Biochemist: The target is a TonB C-terminal domain-containing protein from Flavobacteriales.

Target sequence: MKHLLIIFSILFSAAFSAQETPEKPAEPTSVGQLQEYGTLVKKMNLKDAVLSADVKPEYPGGFGAFGRKFAENMETVKLKNNEQLDTKLYFIVEKDGYIRNATATGTNKKHVEAAEAGIKRVFERWKPAQKNGKPVRYLYIVPLFSKKY

Starting minibinder sequence: SNHRPLTPKEEKEVNKLAFIINFGVNSYEGPNGMMSREELITFAKEELEEAKQFPGQEKLIKFIQDLLKAVQ

Co-folded model of the target and the binder:
Amino acid sequence: MKHLLIIFSILFSAAFSAQETPEKPAEPTSVGQLQEYGTLVKKMNLKDAVLSADVKPEYPGGFGAFGRKFAENMETVKLKNNEQLDTKLYFIVEKDGYIRNATATGTNKKHVEAAEAGIKRVFERWKPAQKNGKPVRYLYIVPLFSKKY
Amino acid sequence: SNHRPLTPKEEKEVNKLAFIINFGVNSYEGPNGMMSREELITFAKEELEEAKQFPGQEKLIKFIQDLLKAVQ
């Protein structure tokens, strides 16, 4: 499986040799530092949202359970020859634990639409993120890249 | 590999498993640290057992097994 081996090798290298890799780009630490901030602020309410908190949001049954719920909601999208998906899902777990602000970006519009529709059908209340003992709005950034095996 | 063809329902279920494991990997690698190493291990083990219930999934099974070896 050519695509599996390529993806696994990249994942393995990143996971085990990241400490030895000298030229990693700095990861953003705040929403305002995101390269895509200017695009996102037009599409969703980012006021006071954070990328890091003392306690992360908790979905009932864990983040894996959220992933399975989201997968159930996603429509299948047929890919063109050798198409690589670049879709990113952005959603905020609000201070009351619900998702009310979400969008997706990417070059495949049907996949973007499927991701946006899928997240809107996640109705379960999360335990919200906390910072300094207070609930905060937490922005999740979820790459939805295709990996073939 | 010697296996019967999947039914259309089984094809949809296998495609969902493939999406789910990709979601797990993307969430582990993602910028928020959305899934810890331990969460990915638990998640991958669950998906592995489900994948084993469908005929002809040797490539998906191997992918998940190789992932587990790499992160454990």

Structural biologist: Every structure here, and every gain, loss or tie, is computed rather than measured.

Biochemist: What does N22V/V25I do to the starting binder?

Structural biologist: That mutant is predicted to bind more weakly. In the binder's first helix, N22 hydrogen-bonds to the backbone of target K147, and V25 rests against the same lysine. Valine's side chain cannot make that bond: V22 meets target F145 instead, I25 finds no lasting partner, and the pose shifts. Binder E29 also loses its salt bridge to K147. The missing hydrogen bond is a plausible cause, but the two mutations aren't separated.

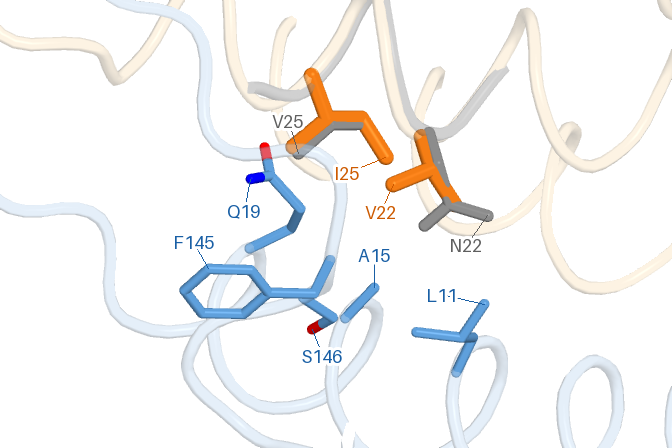
N22V/V25I near target F145 and S146, with the old binder laid onto the new pose, old side chains gray, new ones orange and target residues blue. Only one of the repeated predictions is pictured each time, with dashes for its possible hydrogen bonds; the text follows the consensus of the predictions, so the two can differ.

Biochemist: And A70E, in the third helix?

Structural biologist: The calculation strongly disfavors it. Neither residue touches the target steadily, yet the binder shifts, losing contacts with target Y140, I141 and G64. The cause may be indirect, since negative charge tends to be unfavorable near a helix's C-terminal end.

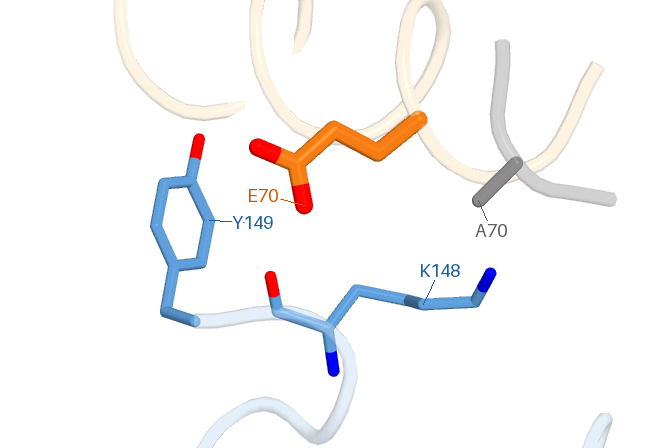
A70E with target K148 and Y149, the old binder superimposed on the new pose.

Biochemist: What about F63W in that same binder helix?

Structural biologist: It scores about level with the incumbent, which remains the starting design. Binder F63 lies against target Y149. The larger tryptophan keeps that contact and reaches target K147 too, without evident benefit.

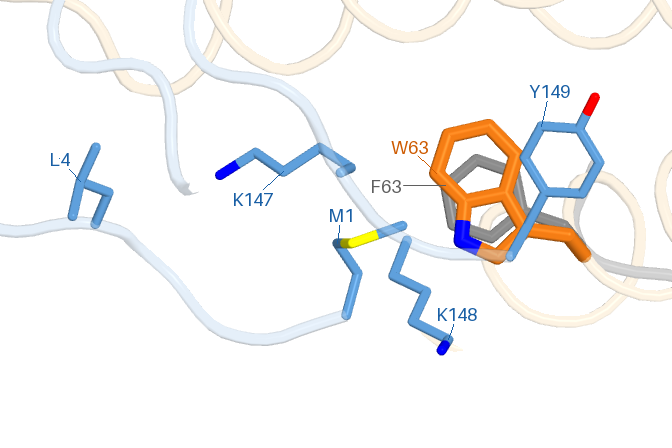
Binder F63W beside target K147, K148 and Y149.

Biochemist: How does A70S fare?

Structural biologist: Predicted binding is essentially unchanged, so alanine stays. Small, uncharged serine makes no steady target contact either. Binder V25 lets go of target K147, and binder N32 drops its hydrogen bond to target L51, apparently at little cost.

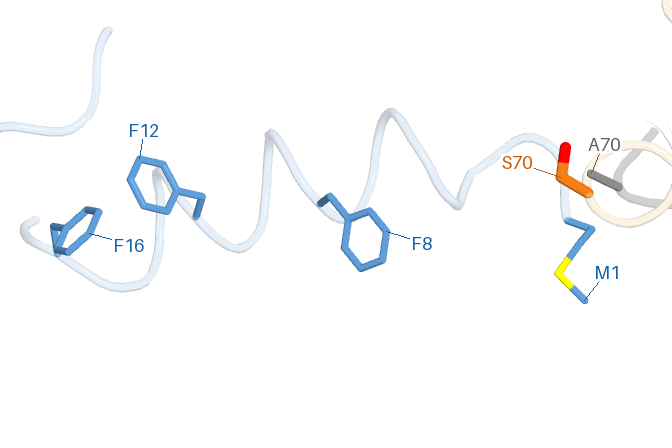
A70S with target M1, F8, F12 and F16.

Biochemist: What happens with F23S/N32M?

Structural biologist: It is far less likely to bind, by the model. In the first helix, binder F23 nestles among target F63, F66, G67, F70 and V142. Binder N32, in the following loop, hydrogen-bonds to the backbone of target L51, L139 and I141. The mutant gives up both the hydrophobic ring and the polar amide, and it cannot be placed reliably on the target. Either loss could be responsible.

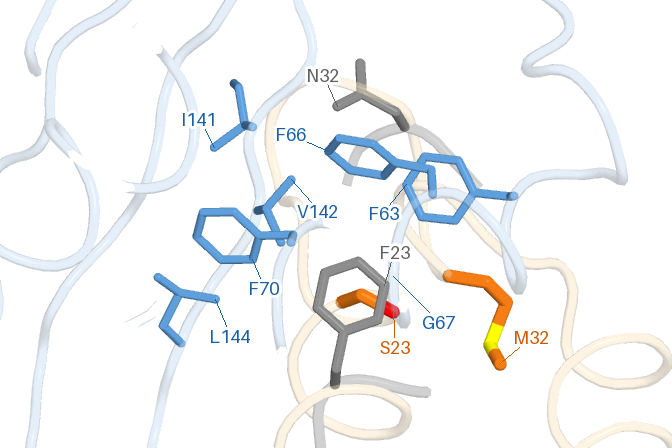
F23S/N32M laid onto the earlier design's pose, with target F63, F66, F70, I141 and V142.

Biochemist: And I20L, in the first helix?

Structural biologist: It is predicted to bind much more tightly and becomes the incumbent. Isoleucine contacts target R68 and A71; leucine keeps both and adds G67 on the same target helix. Moving the branch one carbon outward probably lets it fit over the glycine, which has no side chain in the way. Binder F19 also gains target L144, although binder F23 loses target F70, and binder V25 and E29 lose target K147.

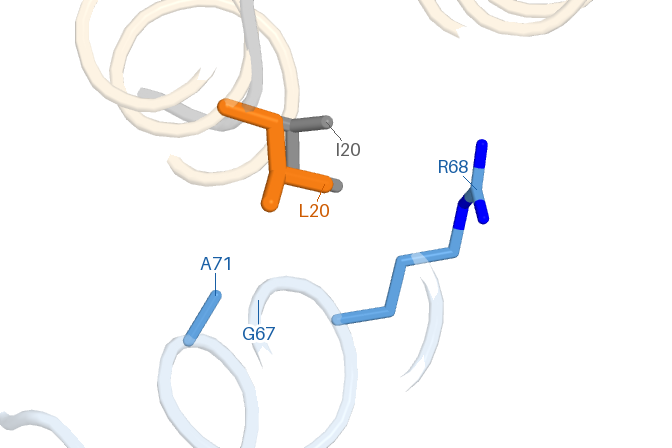
I20L beside target G67, R68 and A71.

Biochemist: With L20 in place, what does F43I do?

Structural biologist: It scores far below the incumbent. From the binder's second helix, F43 covers target G64 and R68, whereas isoleucine only grazes G64. The pose shifts, and binder N26 loses its hydrogen bond to target F145, among other contacts. I infer that being hydrophobic is insufficient here without the ring's reach and flat face.

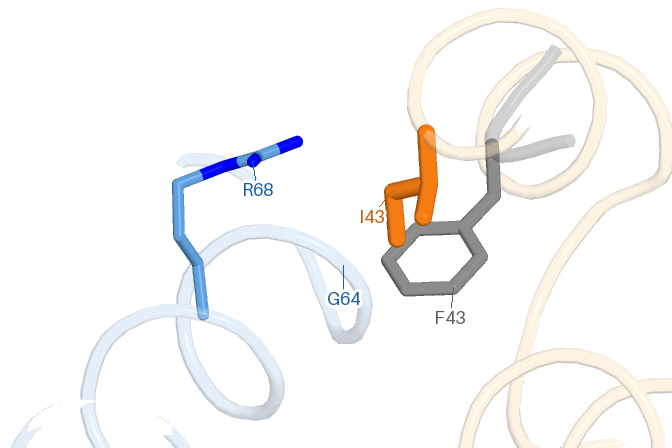
F43I next to target G64 and R68.

Biochemist: What about F43E?

Structural biologist: That one is expected to be a much weaker binder. Glutamate could in principle pair with target R68, but no dependable binding arrangement emerges. As with isoleucine, losing the ring over target G64 and R68 is the likely problem.

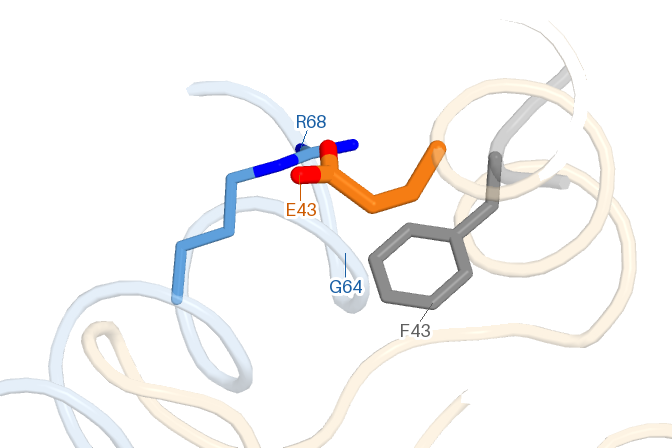
F43E overlaid on the earlier design's pose, with target G64 and R68.

Biochemist: And F19Y/F43N?

Structural biologist: The pair is heavily disfavored by the calculation. Binder F19, in the first helix, occupies a hydrophobic patch of target F70, A71, M74 and L144. Tyrosine adds a polar hydroxyl, asparagine removes the ring at 43, and the mutant's placement becomes uncertain. Given the other replacements of F43, asparagine could suffice to explain this, so F19Y can't be judged alone.

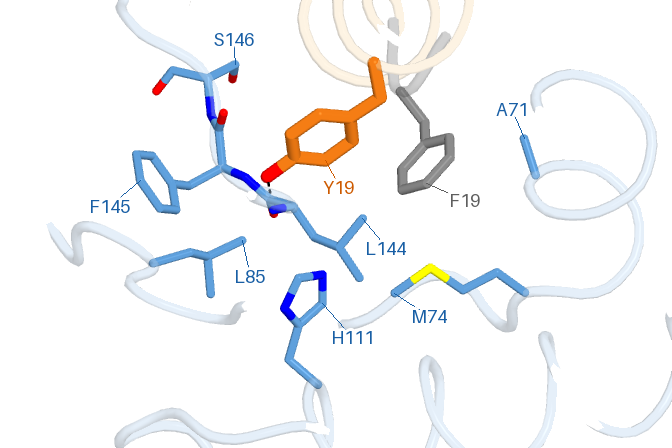
F19Y with target A71, M74, L144 and F145.

Biochemist: How does the binder take Y28I/F63Y?

Structural biologist: It is predicted to bind far more weakly. Position 28, in the first helix, has no persistent target contact before or after. Binder F63 lies against target K147 and Y149 in the incumbent, but tyrosine merely brushes target A14. The binder moves, and its N32 loses hydrogen bonds to target L51 and I141. Y28 might support the binder's own fold, so either mutation could be at fault.

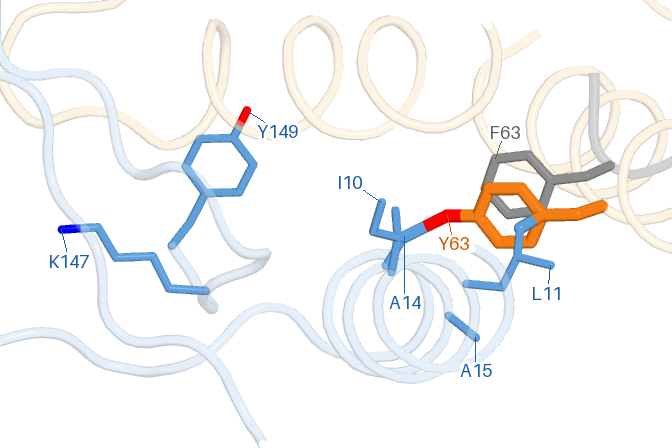
Binder F63Y with target A14, K147 and Y149.

Biochemist: What does N32Q do in the loop?

Structural biologist: The calculation favors it, and it joins L20 in the incumbent. Glutamine keeps the hydrogen bonds to the backbone of target L51, L139 and I141, the backbone bond to K56, and the contact with Y140. Binder P31 loses touch with target I141. The longer side chain may position the same amide more comfortably, but the contacts alone don't explain the gain.

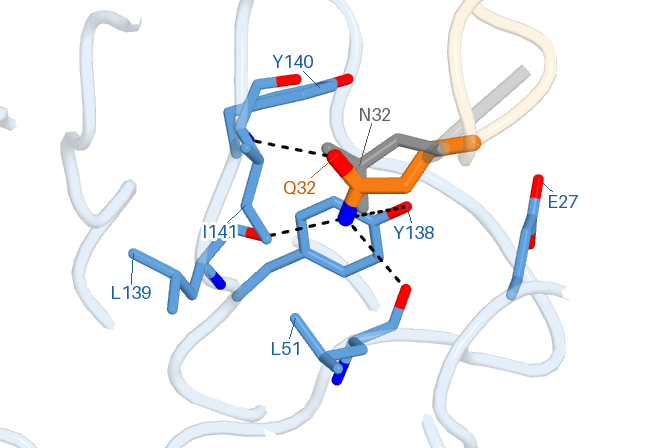
N32Q among target L51, L139, Y140 and I141.

Biochemist: And A70K?

Structural biologist: The model finds it about as likely to bind as the incumbent, and it isn't kept. Lysine, like alanine, has no steady target partner. With serine and lysine both tolerated, glutamate's penalty looks more like a matter of negative charge than of size.

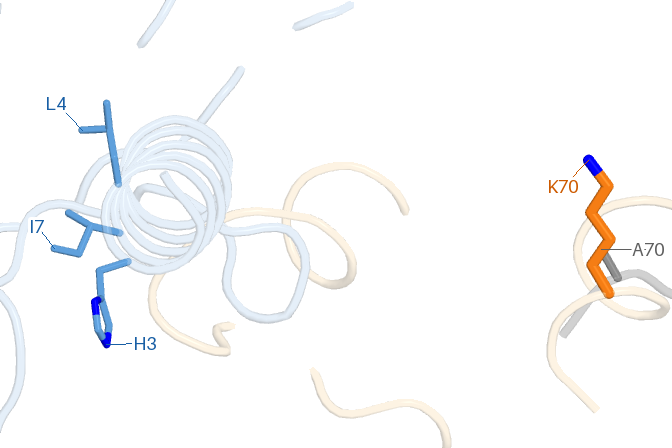
A70K with target H3, L4 and I7.

Biochemist: What about L20M?

Structural biologist: This mutant is expected to be a weaker binder. Methionine still reaches target G67 and R68 but misses A71, and binder M35 comes away from target F63. Among isoleucine, leucine and methionine, only leucine spans both G67 and A71, which may explain its advantage.

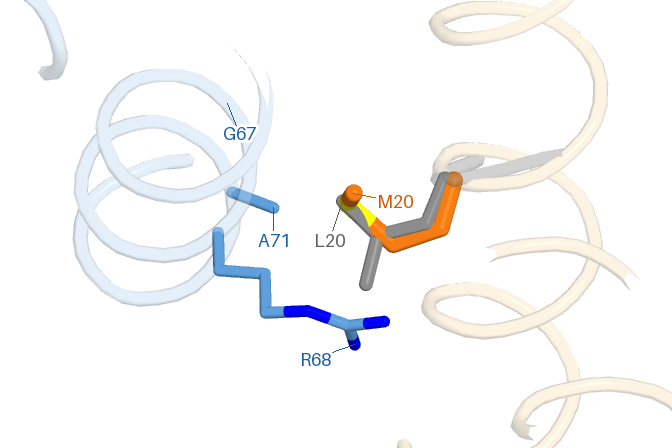
L20M alongside target G67, R68 and A71.

Biochemist: How does F23V/F43W compare?

Structural biologist: It scores far below the incumbent. Tryptophan retains the contacts with target G64 and R68, but valine scarcely reaches target F63 and abandons F66, G67 and V142. The pose shifts, breaking the bond from binder N26 to target F145. I suspect the underfilled hydrophobic patch, though tryptophan's bulk may contribute.

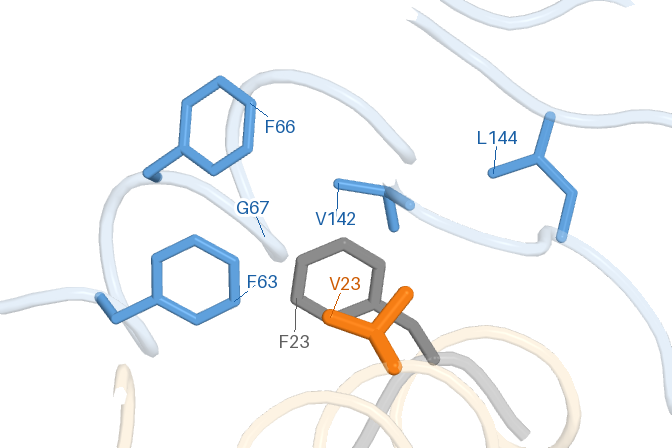
F23V with target F63, F66, G67 and V142.

Biochemist: And M35W, in the loop?

Structural biologist: By the model, it is much less likely to bind. Methionine leans on target F63. Tryptophan sits against target G64 instead, and binder F43 loses its own contact with that glycine. The rigid indole seems to crowd a useful neighbor where flexible methionine fits.

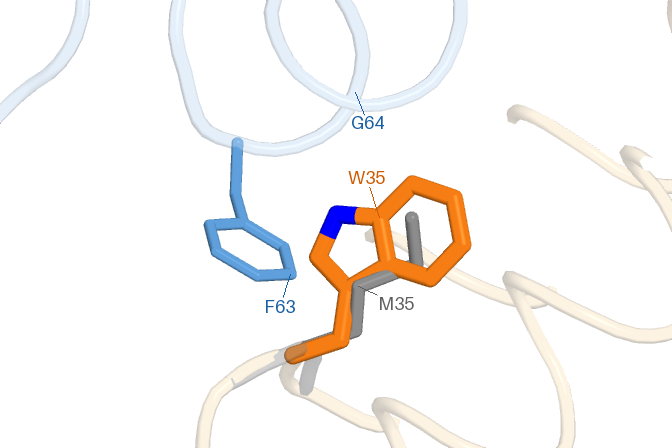
M35W near target F63 and G64.

Biochemist: What comes of G30S/E47L?

Structural biologist: It is expected to be a stronger binder, so both mutations enter the incumbent. In the loop, G30 has no steady contact, while serine lightly touches target I141. In the second helix, E47 forms a salt bridge with target R68; leucine only skims that arginine, and binder E50 takes up a salt bridge with it. That handover may make E47 dispensable, but neither mutation can be credited alone.

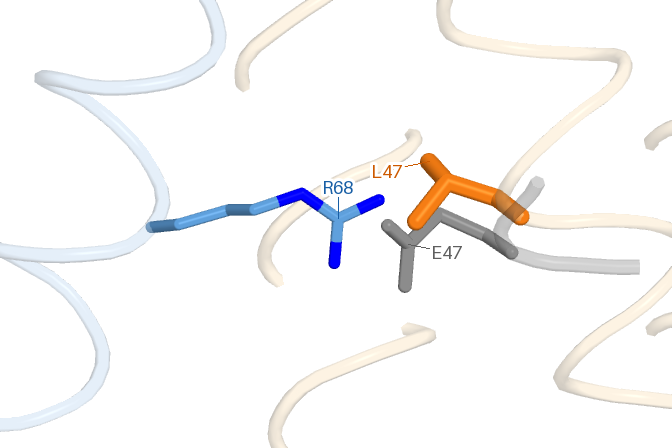
E47L beside target R68.

Biochemist: And K59L/F63M, in the binder's third helix?

Structural biologist: The calculation is roughly indifferent, and the incumbent stands. Both original residues contact target Y149. Methionine maintains its contact while leucine does not, suggesting that this edge of the interface tolerates some variation.

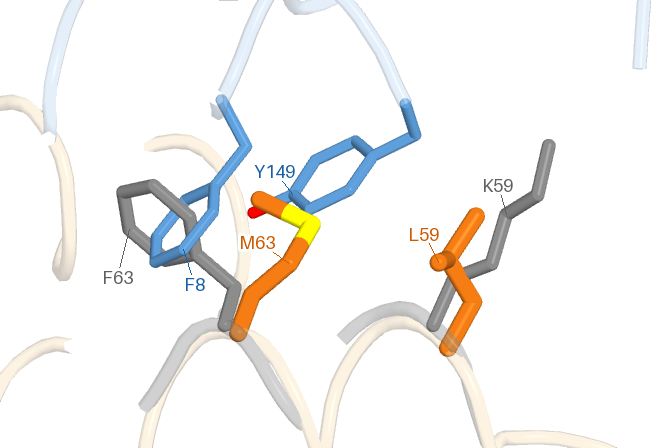
Binder K59L/F63M with target F8 and Y149, the old binder laid onto the new pose.

Biochemist: Which design ranks highest overall?

Structural biologist: The one carrying I20L/G30S/N32Q/E47L. It is predicted to bind much more tightly than the start, with a confidently modelled interface.

Its sequence: SNHRPLTPKEEKEVNKLAFLINFGVNSYESPQGMMSREELITFAKELLEEAKQFPGQEKLIKFIQDLLKAVQ

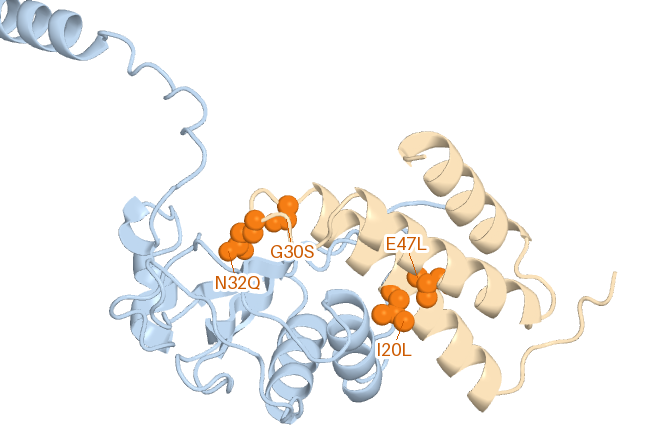
The whole final complex, with the target pale blue, the binder pale orange and side chains that differ from the start as orange spheres.

Biochemist: So what does this target want from a binder?

Structural biologist: The predictions favor closely fitted hydrophobic side chains along the target helix from F63 to A71. On the binder, that means phenylalanine at 19, 23 and 43, leucine at 20 and methionine at 35. The evidence is most direct for 20, 35 and 43, since 19 and 23 change only alongside other mutations.

They also favor amides facing exposed target backbone: glutamine at binder 32 for target L51, L139 and I141, and the retained asparagines at 22 and 26 for target P143, F145 and K147. Binder E46 and E50 pair with target R68, and serine at 30 with leucine at 47 is favored as a combination. Binder 63, against target Y149, accepts phenylalanine, tryptophan or, alongside K59L, methionine.

The predictions argue against isoleucine or glutamate at 43, tryptophan at 35 and glutamate at 70, and, less directly, against shrinking F23 or removing the amides at 22 and 32.